# Designing a minibinder for ribosomal protein bL17

The target is the bacterial large ribosomal subunit protein bL17.

Target sequence: MRHSRRVPLLGRPADQRKAMLRSLTTQLLQHGQITTTKARARAVRSEAERMITLAKEGTLPARRQALGYLYDKKLVHALFADVPTRYATRNSGYTRIRRTLPRRGDNSEMAVIELVD

Starting binder sequence: DEDEEDARAILRQYGLDEARRREFAARLQELERALDAGASDDEVLRRFVEIARELGLGYPMVAYLYRRALSREGLRRAIARLRRILRQ

A model of the two together, with the target as the first chain:
Amino acid sequence: MRHSRRVPLLGRPADQRKAMLRSLTTQLLQHGQITTTKARARAVRSEAERMITLAKEGTLPARRQALGYLYDKKLVHALFADVPTRYATRNSGYTRIRRTLPRRGDNSEMAVIELVD
Amino acid sequence: DEDEEDARAILRQYGLDEARRREFAARLQELERALDAGASDDEVLRRFVEIARELGLGYPMVAYLYRRALSREGLRRAIARLRRILRQ
């Protein structure tokens, strides 16, 4: 079992949270919405809106930052191809969070985070 | 098929009415014809972005096609799949 406290010396809780956040943000941008906990949805919102801001900037350094964060290179290409036009007149609020049914078992507050049209 | 399920979920999310579904299918057929006539993958992708925007399809539809355009054949298959789904 890999749950040993010593085996993942580079697997600190902060690193695991960062990897989960990158994965959830990649999934949001891939599919347009995800369901997760309310706390995770708020964190994903910050990162997704940062990715959208990078795509609106459209510079090579901005693209490199997006490529360094998102796990899917073609997703970055899509983002930089579409977002500057799609969100040209919007300066914030590229995502929306809405509450949904609590998660079974632990009654966690769940939310859907989705991209604004 | 995972690719088909993804496409259906995105289309369901944006809820095109019947007239817009038919228009989308027709525009996709034009893209297939352009590919057959030798249009570059990039040209087809740019036209797809415009089509999606005009029909009220969100960025996830654009991302769907870009993620499957790893090759010309992949691009063609993804377009054909969307057309099949829209005609149902």
């Amino acid at each position: 079992m890999r749950h040993s406290r010593r085996v993942p010396l580079l697997g600190r809780p902060a690193d695991q949270r960062k990897a989960m956040l990158r994965s959830l943000t990649t999934q949001l941008l891939q599919h347009g919405q995800i369901t997760t906990t309310k706390a995770r949805a708020r964190a994903v919102r910050s990162e997704a809106e940062r990715m959208i801001t990078l795509a609106k900037e459209g510079t090579l350094p901005a693209r490199r930052q997006a490529l360094g964060y998102l796990y899917d290179k073609k997703l970055v290409h899509a983002l930089f191809a579409d977002v500057p036009t799609r969100y040209a007149t919007r300066n914030s609020g590229y995502t929306r969070i809405r509450r949904t049914l609590p998660r079974r078992g632990d009654n966690s507050e769940m939310a859907v985070i989705e991209l604004v049209d | 098929d995972e690719d088909e399920e993804d496409a259906r979920a995105i289309l369901r999310q944006y809820g095109l009415d019947e007239a817009r579904r038919r228009e989308f299918a027709a525009r996709l057929q034009e893209l297939e014809r352009a590919l057959d006539a030798g249009a570059s993958d990039d040209e087809v992708l740019r036209r797809f972005v415009e089509i999606a925007r005009e029909l009220g399809l969100g960025y996830p539809m654009v991302a769907y096609l870009y993620r499957r355009a790893l090759s010309r054949e992949g691009l063609r298959r993804a377009i054909a799949r969307l057309r099949r789904i829209l005609r149902q």

All structures and effects on binding described here come from computer prediction, not laboratory measurement.

## Binder helices 3 and 4 and their loops

Problem: Answer with up, down or flat: how do the binder changes A to L at position 52 and A to L at position 69 together affect predicted binding?

Solution: Down, sharply. In the starting design, A52 in helix 3 only grazes target R86, and A69 in a loop only grazes target K74. With both leucines, the model cannot place the binder reliably. Added bulk may be the cause, but neither change can be blamed individually. The starting design remains the current lead.

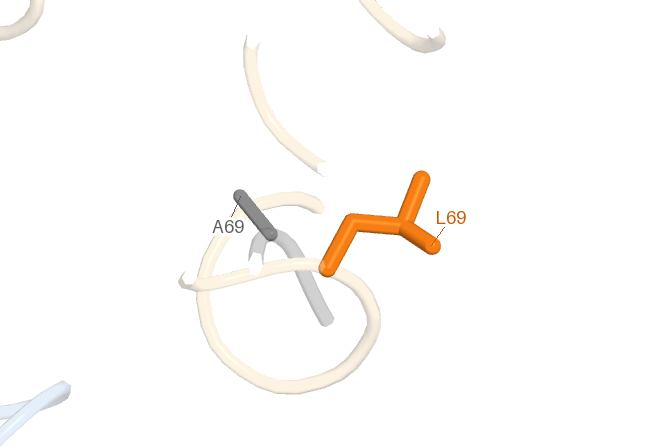
A to L at binder position 69, with the old side chain gray and the new one orange; target residues, blue elsewhere, are too distant to draw. In every panel, a dashed line is a polar contact in that particular model; the text counts only contacts that most of the models share.

Problem: Is the mutant with V to L at position 62 predicted to be a poorer or a better binder than the current lead?

Solution: A far poorer one. V62 in helix 4 rests against target D82, whereas the leucine mutant has no dependable docked position. Both side chains are hydrophobic, which suggests a limit on size or shape. V62 stays.

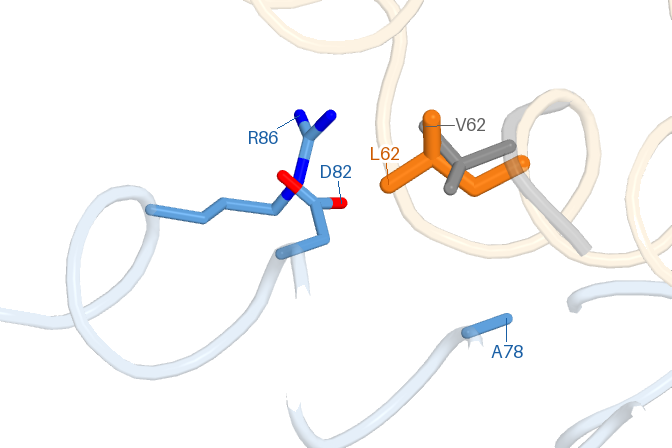
V to L at binder position 62, overlaid on the earlier design's pose, with target A78, D82 and R86.

Problem: If V replaces L at position 57, is the modelled complex more or less stable?

Solution: More stable. This loop residue hydrogen bonds to target R86 through its backbone both before and after, so its contacts do not explain the gain. The V57 mutant becomes the current lead.

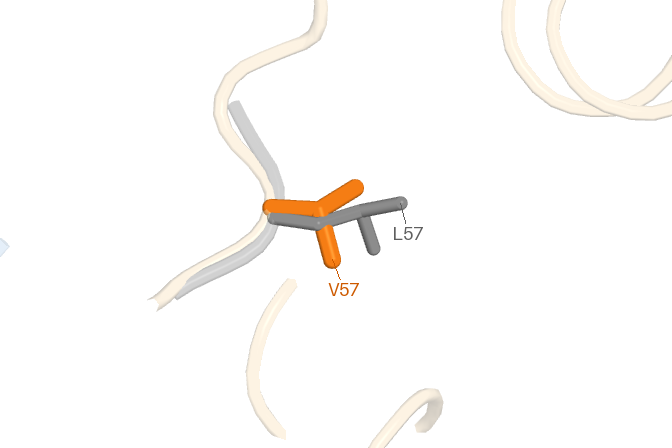
L to V at binder position 57, with no target residue near enough to draw.

## Target H31 and K74

Problem: Determine whether predicted binding rises after D to E at position 6 and L to D at position 70.

Solution: Yes, it rises greatly. D6 in helix 1 hardly reaches target H31, but the longer E6 lies against it and hydrogen bonds to it. In the loop, L70 merely leans on target K74, while D70 forms a salt bridge with its positive charge. Binder Y59 also moves its hydrogen bond from the backbone of target L29 to that of L75. Either change could drive the gain, and both are carried forward.

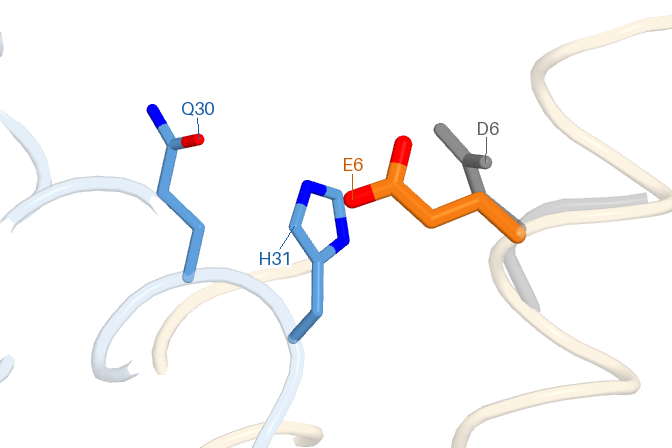
D to E at binder position 6, with target Q30 and H31.

## The surface around binder position 59

Problem: Is the mutant with Q to L at position 13 and Y to R at position 59 predicted to improve on the current lead?

Solution: No, it is a large step backward. Q13 in helix 1 hydrogen bonds to the backbone of target H31. Y59 in helix 4 nestles among target L29, L75, A78, L79, D82, R86 and L115. The mutant yields no convincing complex and is dropped. Leucine cannot make the glutamine's bond, and arginine brings charge to a largely hydrophobic patch, so either may be responsible.

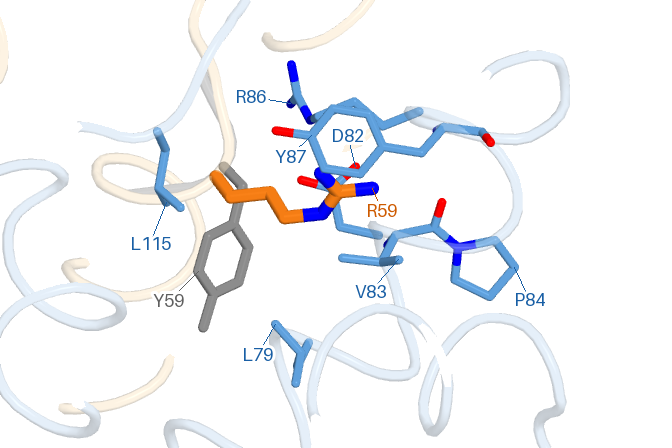
Y to R at binder position 59, overlaid on the earlier design's pose, with target residues including L79, D82, R86 and L115.

Problem: What is the likely effect of V to M at position 57 with Y to W at position 59?

Solution: A large predicted loss in binding. The current lead holds target R86 through the V57 backbone and covers the leucine-rich patch with Y59, but this mutant's placement is uncertain. Both replacements are larger, so crowding is plausible. Neither is kept.

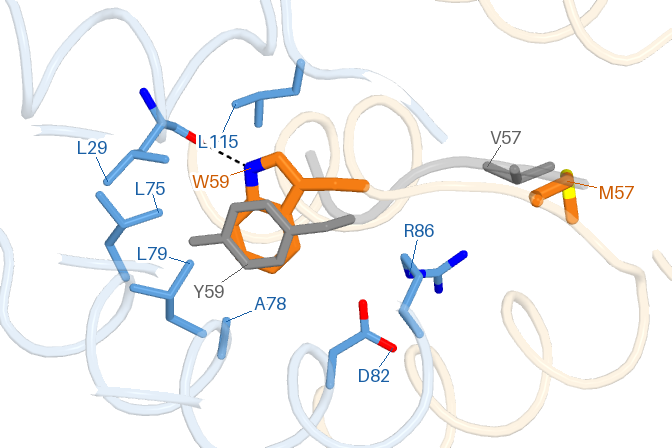
Y to W at binder position 59 and V to M at 57, with target residues including L29, L75, L79 and R86.

Problem: Up, down or flat: where does predicted binding go with R to L at position 53 and V to Q at position 57?

Solution: Far down. R53 in helix 3 touches target T85, and L53 touches both T85 and R86. Q57 retains the backbone bond to target R86. These local contacts do not explain the drop, though the loss of binder Q13's bond to target H31 may contribute. The current lead stands.

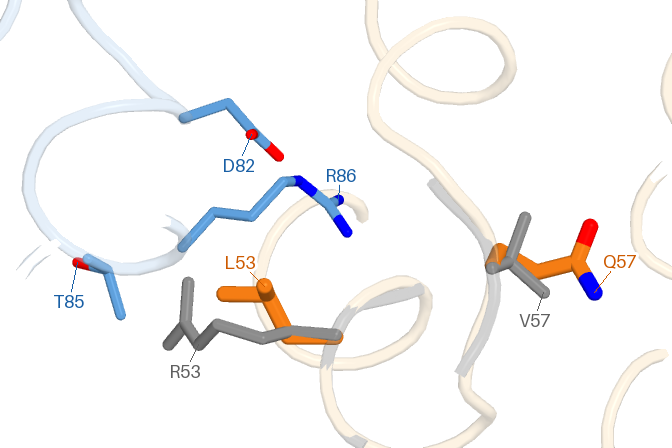
R to L at binder position 53 and V to Q at 57, with target D82, T85 and R86.

Problem: Does P to G at position 60 give a poorer or a better predicted binder?

Solution: A poorer one. P60 in helix 4 sits against target H31, G32 and L115. Glycine instead makes a backbone-to-backbone hydrogen bond with target Q30, and the binder shifts. Its R53 gains a salt bridge to target D82, but its Q13 loses the bond to target H31. The rigid proline ring probably helps set the binder's orientation, and P60 stays.

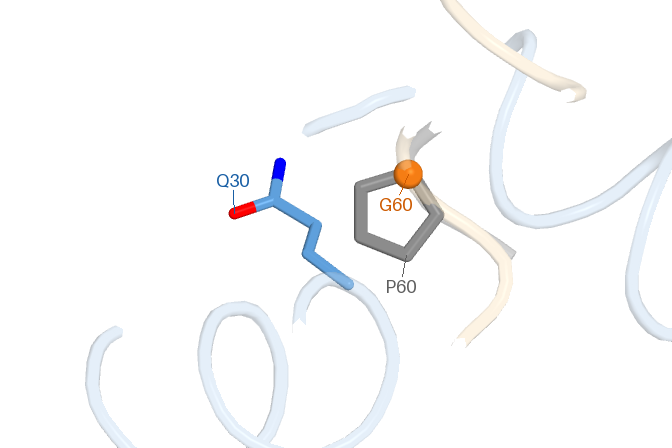
P to G at binder position 60, with the old binder overlaid on the new pose and target Q30 drawn.

Problem: With Y to W at position 59 and Y to R at position 66, is the complex expected to be more or less stable?

Solution: Much less stable. Y59 occupies the leucine-rich patch, and Y66, also in helix 4, lies along target H77, A78 and A81. Replacing both leaves no trustworthy binding arrangement. Tryptophan may fit poorly, and arginine may cover the alanines less well than a flat ring does. Both changes are discarded.

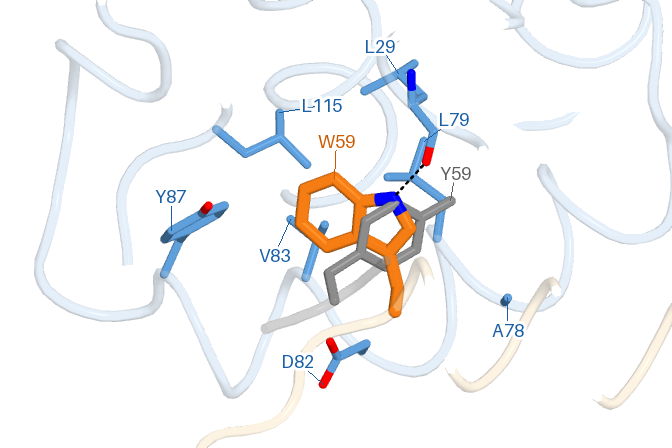
Y to W at binder position 59, with target residues including L29, A78, L79 and L115.

## Target D82, K74 and the H31 backbone

Problem: Determine whether computed binding rises after V to Q at position 62.

Solution: No, it falls steeply. Valine fits against target D82, but with glutamine the model finds no reliable fit. Polar glutamine and nonpolar leucine fare alike here, suggesting that their extra length matters more than polarity. V62 is retained.

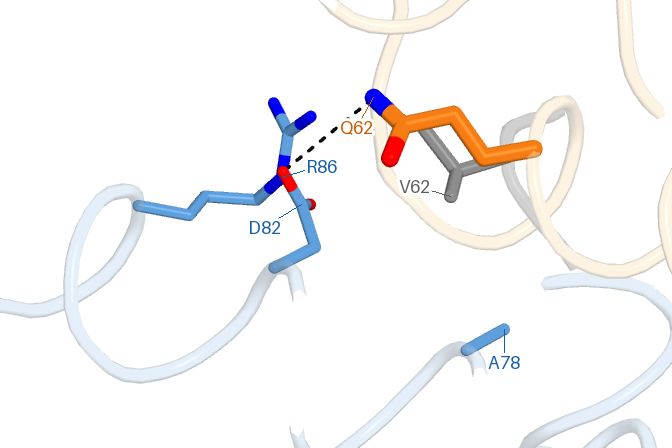
V to Q at binder position 62, with target A78, D82 and R86.

Problem: Is D to Q at position 70 predicted to be an improvement on the current lead?

Solution: No, a step backward. Neutral glutamine still touches target K74 but gives up the salt bridge, and binder Y59's hydrogen bond switches from target L75 to L29. This supports a role for negative charge at position 70, so D70 stays.

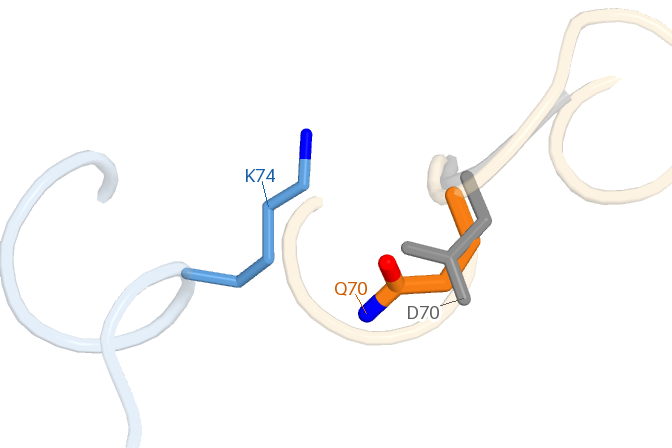
D to Q at binder position 70, with target K74.

Problem: What is Q to S at position 13 likely to do?

Solution: It is predicted to weaken binding greatly. Glutamine bonds to the backbone of target H31, while serine, presumably too short, makes no lasting target contact. Binder E6 also stops packing against target H31, and binder Y59 loses its hold on target L75. Q13 is kept.

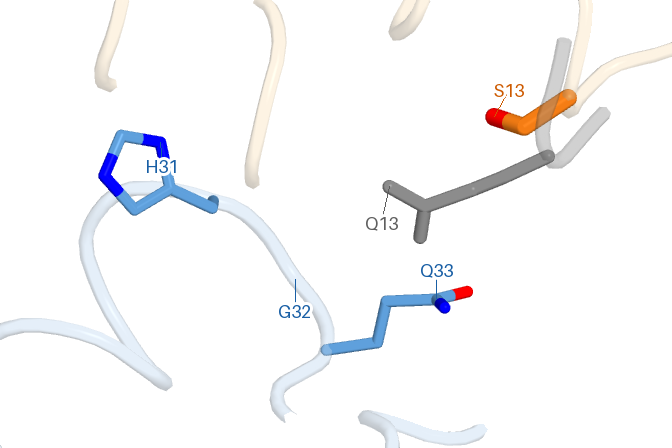
Q to S at binder position 13, with target H31, G32 and Q33.

## The target's helical face from K74 to R86

Problem: Answer with up, down or flat: how do R to Q at position 53 and Y to L at position 59 affect predicted binding?

Solution: Up. Where R53 only rests on target T85, Q53 hydrogen bonds to T85 and to the side chain and backbone of D82, and lies against T85 and R86. L59 covers less than tyrosine, touching just target L79 and D82. Binder Y14 and R67 gain contact with target D117 and K74, respectively. The glutamine amide, which both donates and accepts hydrogen bonds, may suit this polar spot, but neither change is tested alone. Both enter the current lead.

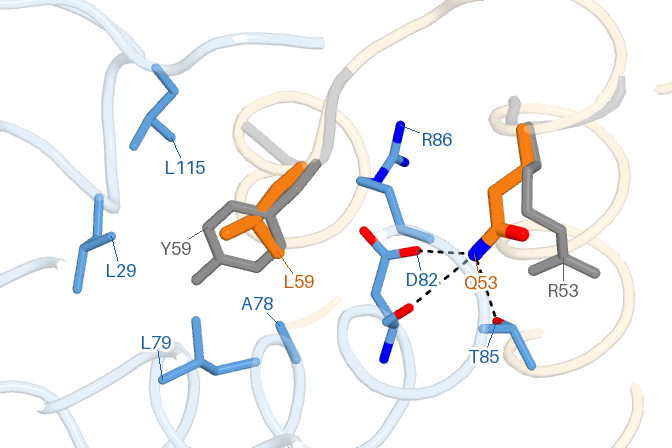
Y to L at binder position 59 and R to Q at 53, with target residues including L79, D82, T85 and R86.

Problem: Is the mutant with L to Y at position 59 and V to I at position 62 a poorer or a better binder in the model?

Solution: Much poorer. Tyrosine regains its broad contacts, and I62 reaches target A78 as well as D82. However, binder E6 and Q13 both lose their hydrogen bonds to target H31. The combined bulk on helix 4 may pry helix 1 out of position. L59 and V62 stay.

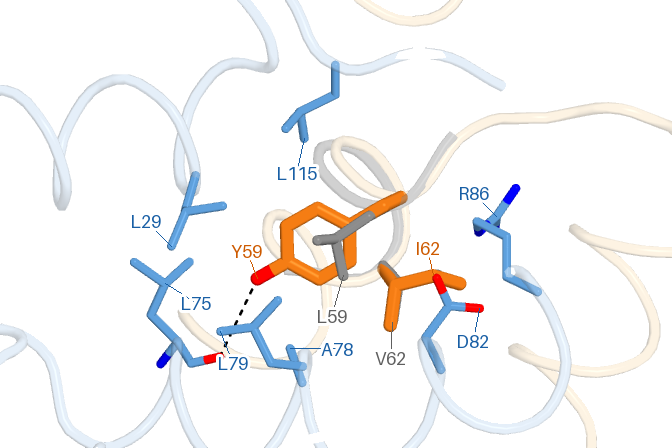
L to Y at binder position 59 and V to I at 62, with target residues including L29, L75, A78 and D82.

Problem: If A to M at position 63 goes into the binder, is the predicted complex more or less stable?

Solution: Less stable. A63 in helix 4 only brushes target L29, L75 and A78, whereas methionine presses against K74, L75 and A78. Meanwhile, binder E6 loses its grip on target H31, and binder P60 parts from target L115. The added packing seems to cost more elsewhere than it earns, and A63 remains.

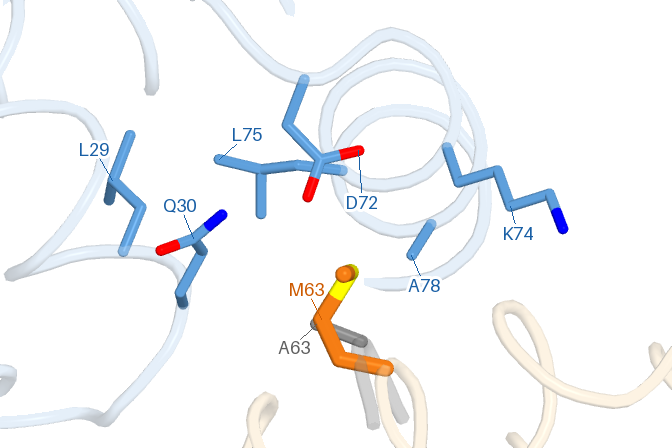
A to M at binder position 63, with target residues including L29, K74, L75 and A78.

Problem: Determine whether modelled binding rises after L to W at position 59.

Solution: No, it falls a long way. Tryptophan extends beyond leucine's partners, target L79 and D82, to L29, R86 and L115. Yet binder Q13 loses its bond to target H31, and binder Q53 and R67 no longer pack against target T85 and Q30, respectively. The large ring probably disturbs the overall fit, consistent with the other W59 mutants. L59 is kept.

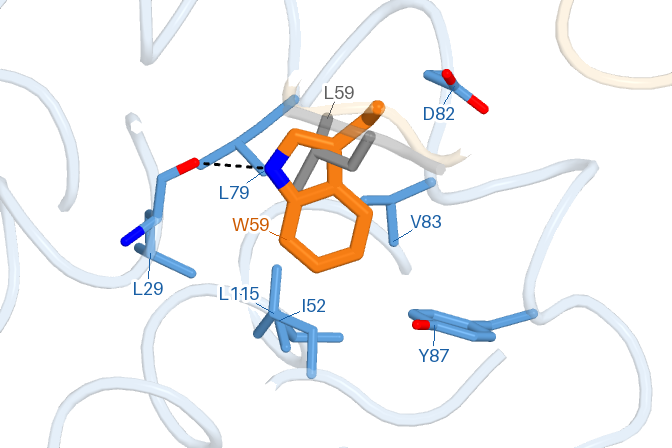
L to W at binder position 59, with target residues including L29, L79, D82 and L115.

## What bL17 wants from a binder

The best design carries E6, Q53, V57, L59 and D70, and is predicted to bind far better than the starting design.

Final binder sequence: DEDEEEARAILRQYGLDEARRREFAARLQELERALDAGASDDEVLRRFVEIAQELGVGLPMVAYLYRRADSREGLRRAIARLRRILRQ

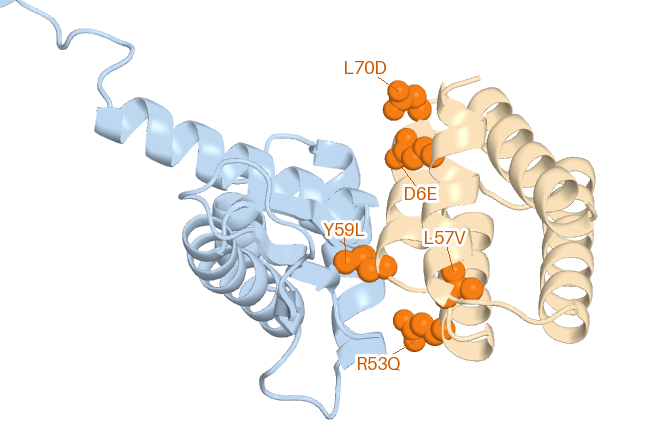
The final complex, with the target pale blue, the binder pale orange and side chains that differ from the start as orange spheres.

The predictions favor polar binder side chains with suitable reach and charge: E6 and Q13 for target H31, Q53 for target D82 and T85, and D70 for target K74. Support is most direct for Q13 and D70, since E6 and Q53 each arrive with another change. Binder R67 also forms a salt bridge with target D72, though it is never varied.

For packing, the predictions favor compact residues: V57 in the loop, L59 against target L79 and D82, P60 against target H31, G32 and L115, V62 beside target D82, and a small A63. Binder Y66 covers target H77, A78 and A81.

They disfavor tryptophan at 59, glycine at 60, longer side chains at 62 or 63, shortening Q13 and neutralizing D70. Extra contact on helix 4 repeatedly accompanies lost hydrogen bonds to target H31 and weaker predicted binding, so judge each change by its effect on the whole interface.